Interviewer: What is the target, and where is the site?

Designer: It is an antibiotic biosynthesis monooxygenase from Bacteroidota. A nanobody is modelled against a mostly helical patch with adjoining strands and loops. All structures and binding effects here are computed, not measured.

Interviewer: The target sequence is: MIRIVKMTFKTEMIDQFIEVFEGAKPKIEALPGCSKVDLIQEINDPRIIMTQSIWESPEALEEYRHSELFKSTWAKTKILFDDKPQAWSLEKIR

The starting nanobody is: QVQLQESGGGLVQAGGSLRLSCTTSGRLDSDFAVFWFRQAPGEEREFVGAIFWISGSTDYADSVKGRFTISRDNAKNTFYLQMNSLKTEDTAVYYCAADVERGREDLDWDLYWGQGTQVTVSS

Predicted starting complex, target first:
Amino acid sequence: MIRIVKMTFKTEMIDQFIEVFEGAKPKIEALPGCSKVDLIQEINDPRIIMTQSIWESPEALEEYRHSELFKSTWAKTKILFDDKPQAWSLEKIR
Amino acid sequence: QVQLQESGGGLVQAGGSLRLSCTTSGRLDSDFAVFWFRQAPGEEREFVGAIFWISGSTDYADSVKGRFTISRDNAKNTFYLQMNSLKTEDTAVYYCAADVERGREDLDWDLYWGQGTQVTVSS
């Protein structure tokens, strides 16, 4: 399962978000059912950054979302936003 | 709905200690967390620390580890930030915040915020 989280940051807060992510990335990737977490950024608007993560199941993602790791990471991240985030849980169909 | 009110701010000399309180109203049950943030003049808010309701565990920013401690009163809707060995760099407005809507929505993008309390550390 592919999880996409789209975030829009205040321009001055982008570097701070990257620091938060770099601290969290190895901890998230060590969780059961997570194989990869990457950042991808819009080429024309650097304020738009997405996480692309790979989970073995929706249940594995849900366990992460209730974890203290997620609660702390998300609180640190959402104070940096310039617009509300969006998320999708996706399955490859072709 | 949750309302939060900070208190206990003031002027303190470097090396001193201060305890902030965060009194919450409304229902704070099940899987929530309380956070402390601060904002220095001309800067954006930064994370200070968290306490998790169910486990009672805490998390702290590196800049305050070993100096600040978050706790709660088991009998009350009150959370504390104990600040020791204060530095002039700790001068800021301190906010408590709560994420009481966690687990109901896919993504919450807001927190419930207090009004803030000023802490000034003089040299």

Numbering runs sequentially along each chain, and each round makes substitutions in the incumbent, the best nanobody so far. Is F52R+S55D+W109R a downgrade?

Designer: Yes, a large predicted downgrade, with no reliable pose. In the start, binder Phe52 and Ser55 meet target Glu68, while binder Trp109 lies against target Phe81 and Asp83 to Pro85. Charges replacing aromatic rings, or an acid beside Glu68, may be responsible.

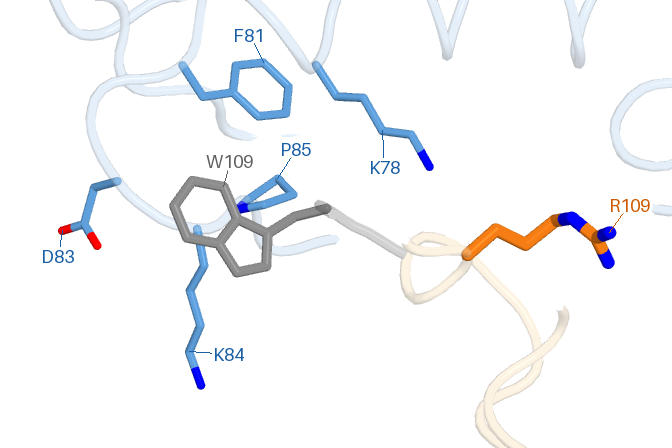
W109R overlaid near target Phe81, Lys84 and Pro85, with the old side chain gray, the new orange and target residues blue. Only one of the repeated predictions is pictured each time, with dashes for its possible hydrogen bonds; a bond that most other predictions lack is treated as absent in the text.

Interviewer: What consequence does R102W+L111V have?

Designer: Predicted binding becomes much weaker, and placement is uncertain. Binder Arg102 has no steady partner, but Leu111 rests on the target's Lys78. Valine may fall short, or tryptophan may crowd the loop.

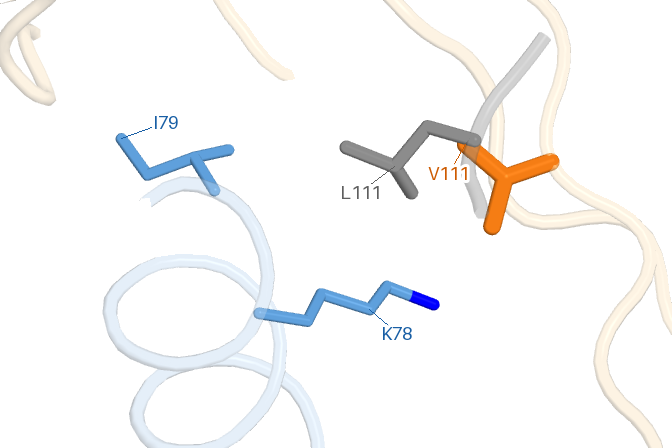
L111V overlaid beside target Lys78 and Ile79.

Interviewer: Would you expect D59N+D106I to destabilise the complex?

Designer: Yes, severely, with no convincing pose predicted. Binder Asp59 pairs with target Lys76, and binder Asp106 with target Arg3 and Arg65. Neutral replacements cannot form those salt bridges.

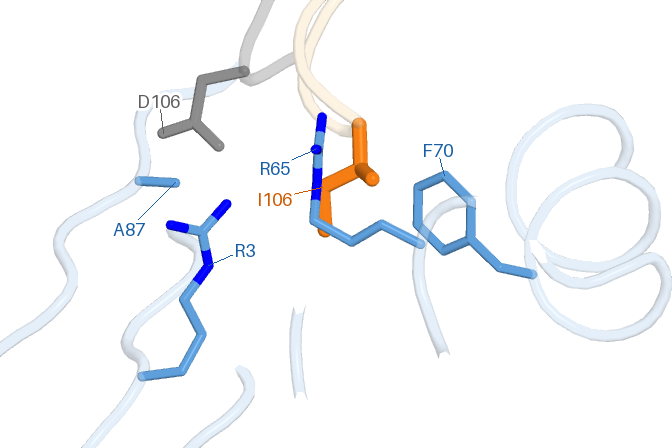
D106I overlaid near target Arg3 and Arg65.

Interviewer: Assess whether F52N+L107N damages binding.

Designer: It does; modelled binding suffers badly, leaving no dependable pose. Binder Leu107 sits against target Trp74, Pro85, Gln86 and Ala87. Small, polar asparagines probably replace neither its packing nor that of binder Phe52.

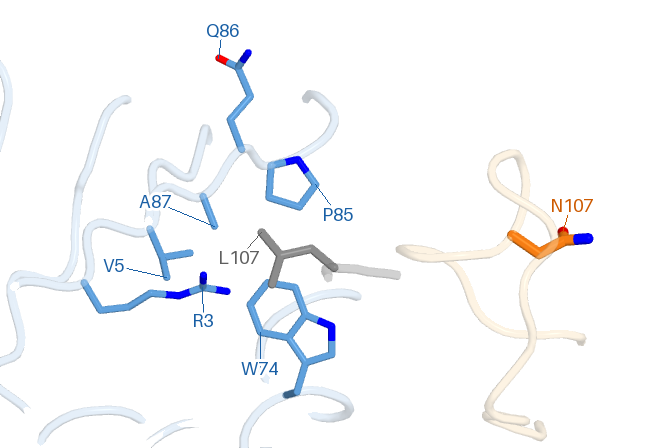
L107N overlaid against target Trp74, Pro85 and Ala87.

Interviewer: Pick the word for E101R+L107P+W109E: stronger or weaker?

Designer: Stronger, by prediction, and it becomes the incumbent. Binder Pro107 keeps leucine's partners and may stiffen CDR3. Binder Glu109 retains only target Lys84 and Pro85 from tryptophan's patch, and binder position 101 has no steady contact before or after. The contacts don't clearly explain the gain.

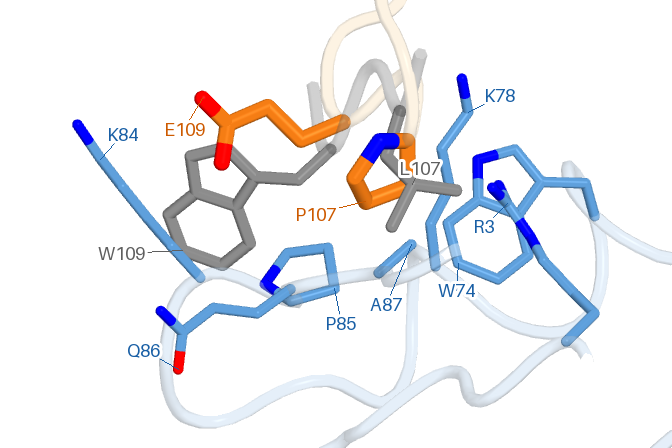
L107P+W109E beside target Trp74, Lys84, Pro85 and Ala87.

Interviewer: Should F52H+G103S bind worse than the incumbent?

Designer: Yes, it is predicted to bind worse. Binder His52 still meets target Glu68 but loses target Lys71, while binder position 103 stays unengaged. Binder Asp106 also loses its salt bridges, so the cost may extend beyond the smaller ring.

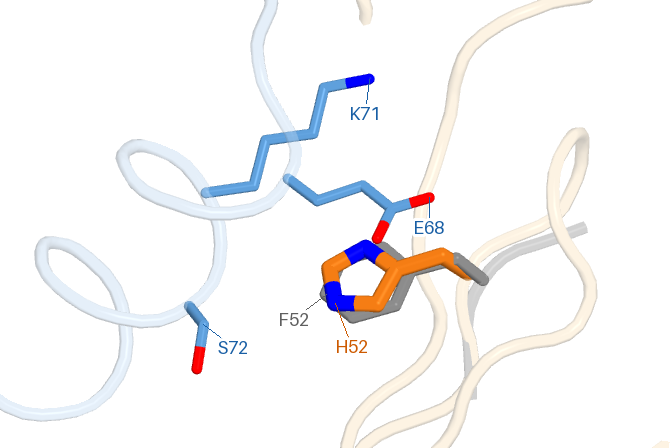
F52H beside target Glu68, Lys71 and Ser72.

Interviewer: Should we consider R102G+D108Y+D110N a downgrade?

Designer: Yes, a steep one in the predictions, with no settled pose. Binder Asp108 gives up the charge that pairs with target Lys78, and binder Asp110, whose backbone bonds to that lysine, is neutralised too. Binder Arg102 only grazes target His66, though glycine could loosen the loop.

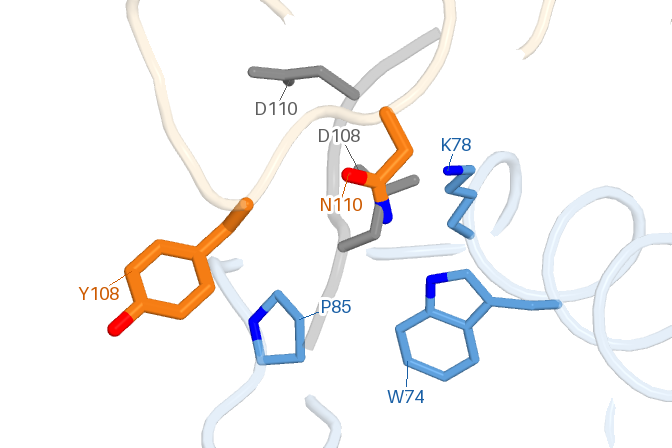
D108Y+D110N overlaid near target Trp74 and Lys78.

Interviewer: What does S55I+G103D+D106Y do to binding?

Designer: Computed binding becomes far weaker, and the new contacts are uncertain. Isoleucine cannot supply binder Ser55's hydrogen bond to target Glu68, and tyrosine lacks the charge that suits target Arg3 and Arg65. Either loss could matter.

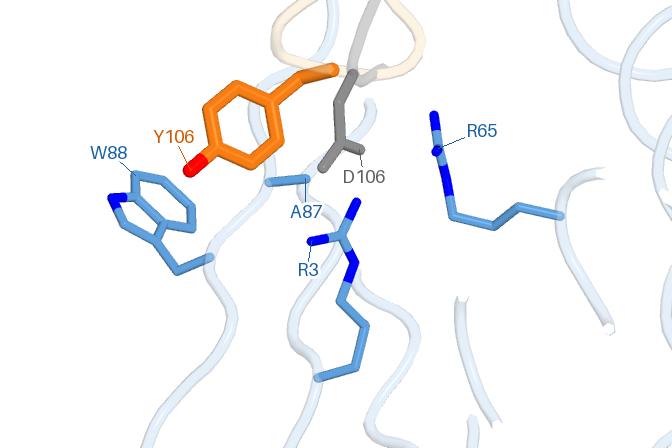
D106Y near target Arg3, Arg65 and Ala87.

Interviewer: Would F52N+E105D+P107Y destabilise the complex?

Designer: Yes, it is expected to be greatly destabilised, with no trustworthy pose. The binder loses Phe52's ring, and tyrosine may be too bulky for Pro107's niche. Binder Glu105 bonds to target Arg65 through its backbone, so shortening it is harder to interpret.

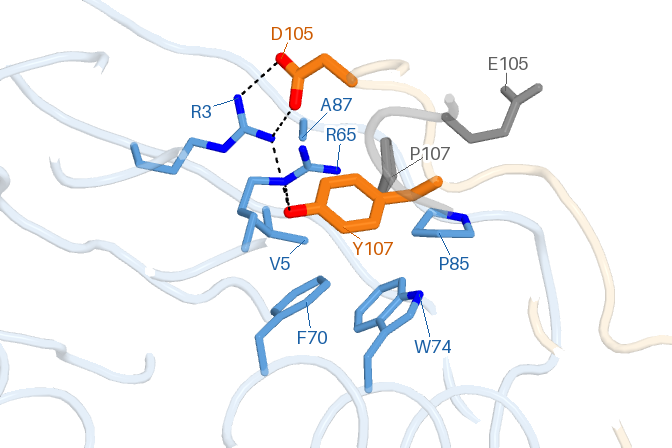
E105D+P107Y among target Arg65, Trp74 and Pro85.

Interviewer: Does D99L damage binding?

Designer: It doesn't; predicted binding improves, and the substitution is carried forward. Binder Asp99 merely brushes target Lys71, whereas leucine packs against both Lys71 and Trp74. A nonpolar side chain plausibly suits the lysine's hydrocarbon stem and the indole ring. Salt bridges also appear from binder Arg101 to target Glu62 and binder Glu105 to target Lys84.

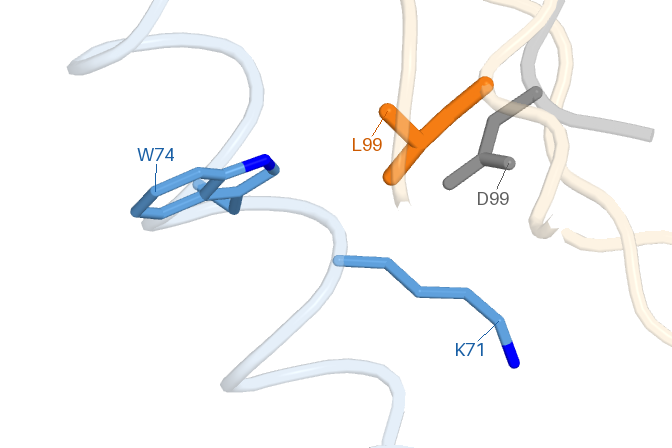
D99L beside target Lys71 and Trp74.

Interviewer: Stronger or weaker with S57I+R101T+E109S?

Designer: Much weaker, as modelled. Binder Ile57 loses serine's hydrogen bond to target Glu68, and binder Thr101 trades the bridge to target Glu62 for contacts with Arg65 and His66. In this incumbent, binder Glu109 pairs with target Arg65 and touches Phe70; serine holds nothing steadily. New contacts apparently fail to compensate.

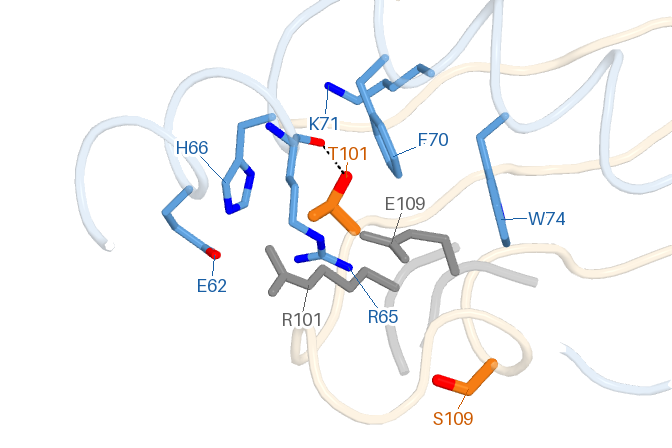
R101T+E109S near target Glu62, Arg65, His66 and Phe70.

Interviewer: Should D31W+S55Y bind worse than the incumbent?

Designer: Yes, far worse by prediction. Binder Trp31 spreads over target Arg65, His66, Phe70 and Lys71, but forfeits aspartate's salt bridge to that lysine. Binder Tyr55 loses the hydrogen bond to target Glu68. Broader packing seems not to repay those polar losses.

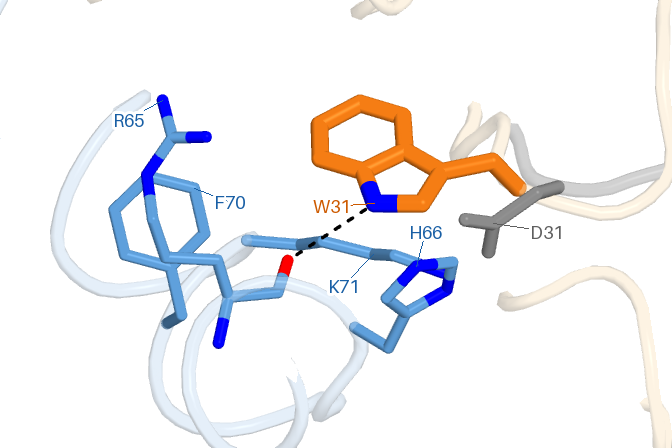
D31W against target Arg65, His66, Phe70 and Lys71.

Interviewer: Is E109W+D110E a downgrade?

Designer: No, a predicted upgrade and the new incumbent. Binder position 109 gives up its salt bridge to target Arg65, but tryptophan hydrogen-bonds to that residue's backbone and lies against target His66, Phe70 and Lys71, a different patch from its starting one. Binder Glu110 preserves the bridge to target Lys78. Aromatic packing may help, although neither substitution is tested alone.

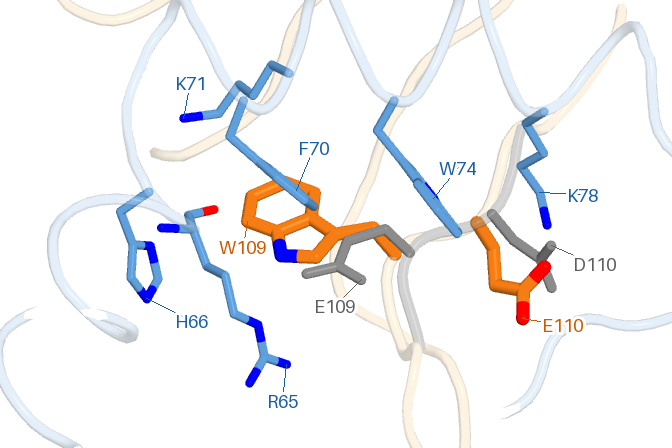
E109W+D110E among target Arg65, His66, Phe70, Lys71 and Lys78.

Interviewer: What follows from D59H+D106V+W109K?

Designer: Expected binding falls sharply, and no clear pose emerges. The binder sheds the acids facing target Lys76, Arg3 and Arg65, and swaps Trp109's ring for a positive charge, probably unwelcome on this basic surface.

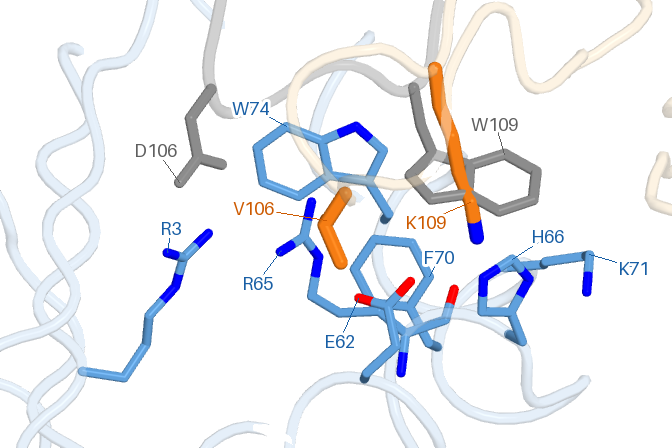
D106V+W109K overlaid near target Arg3, Arg65 and Phe70.

Interviewer: Would you expect D31T to destabilise the complex?

Designer: Yes, the predicted loss is large, and the pose is unresolved. Binder Asp31 hydrogen-bonds to target His66 and forms a salt bridge with target Lys71. Threonine is polar but neutral, so this lone substitution suggests the charge matters.

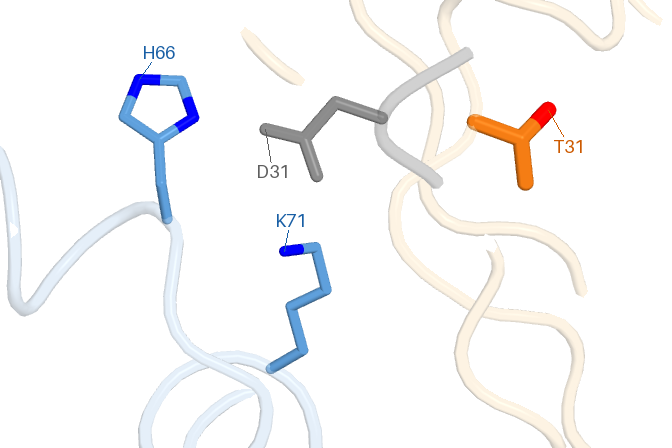
D31T overlaid beside target His66 and Lys71.

Interviewer: Assess whether I54S+D106P+P107A harms binding.

Designer: It does; computed binding suffers. Binder Pro106 touches target Ala87 instead of bridging Arg3 and Arg65, and binder Ala107 keeps only target Pro85. Binder position 54 has no steady contact either way, making the CDR3 losses the likelier cause.

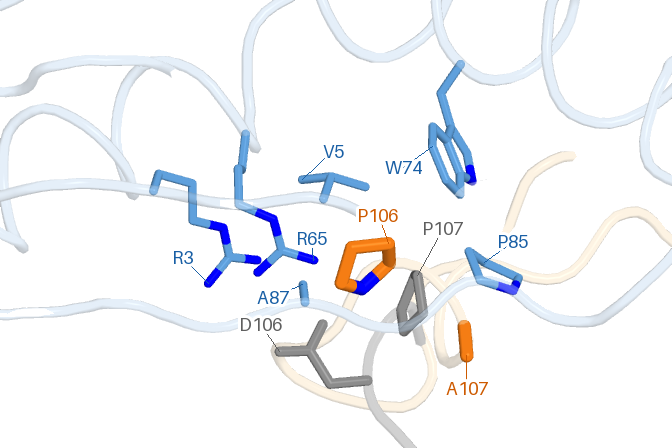
D106P+P107A near target Arg3, Arg65, Pro85 and Ala87, with the old binder laid onto the new pose.

Interviewer: Which word fits F32I+L111Y, stronger or weaker?

Designer: Weaker, by a wide predicted margin. Binder Ile32 loses a glancing contact with target Lys71, while binder Tyr111 keeps leucine's packing on target Ala75 and Lys78 and adds a hydrogen bond to Ala75's backbone. That explains little, though contacts lost by binder Phe35, Glu105 and Trp109 suggest a wider shift.

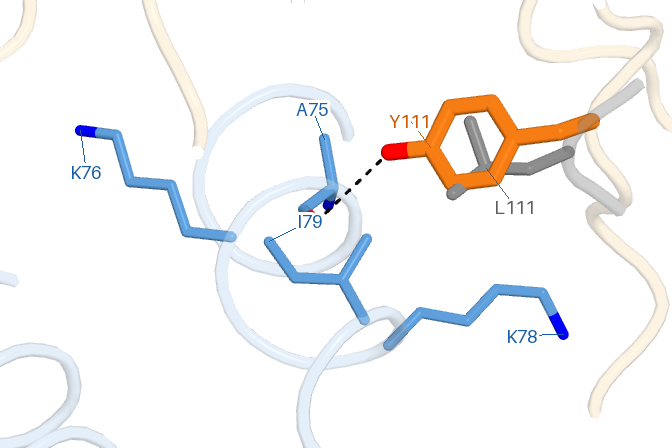
L111Y beside target Ala75, Lys78 and Ile79.

Interviewer: Which design comes out best overall?

Designer: The one carrying D99L+E101R+L107P+D110E, with tryptophan back at 109. It is predicted to bind far better than the start, with a confidently modelled interface. Its sequence is: QVQLQESGGGLVQAGGSLRLSCTTSGRLDSDFAVFWFRQAPGEEREFVGAIFWISGSTDYADSVKGRFTISRDNAKNTFYLQMNSLKTEDTAVYYCAALVRRGREDPDWELYWGQGTQVTVSS

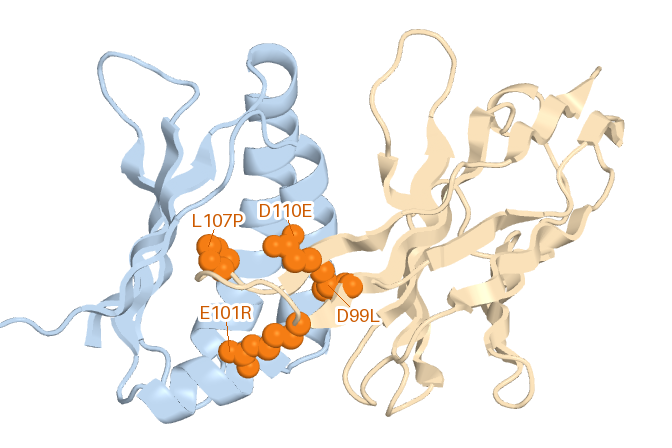
The final complex, with the target pale blue, the binder pale orange and side chains differing from the start as orange spheres.

Interviewer: What does this target want from a binder?

Designer: The predictions favor binder acids facing the target's basic residues: Asp31 at Lys71, Asp59 at Lys76, Asp106 at Arg3 and Arg65, Asp108 at Arg65, and Glu110 at Lys78. Among these, they favor nonpolar packing, with binder Leu99 on target Lys71, compact Pro107 by target Trp74 and Pro85, and binder Trp109 over target Phe70. Around target Glu68, they favor keeping the binder's aromatic Phe52 and small hydrogen-bonding Ser55 and Ser57.

Only positions 31 and 99 are changed alone, so the rest is inferred from combinations. The predictions argue against removing those acids, placing a positive charge at binder position 109, or buying extra bulk at the cost of salt bridges and hydrogen bonds.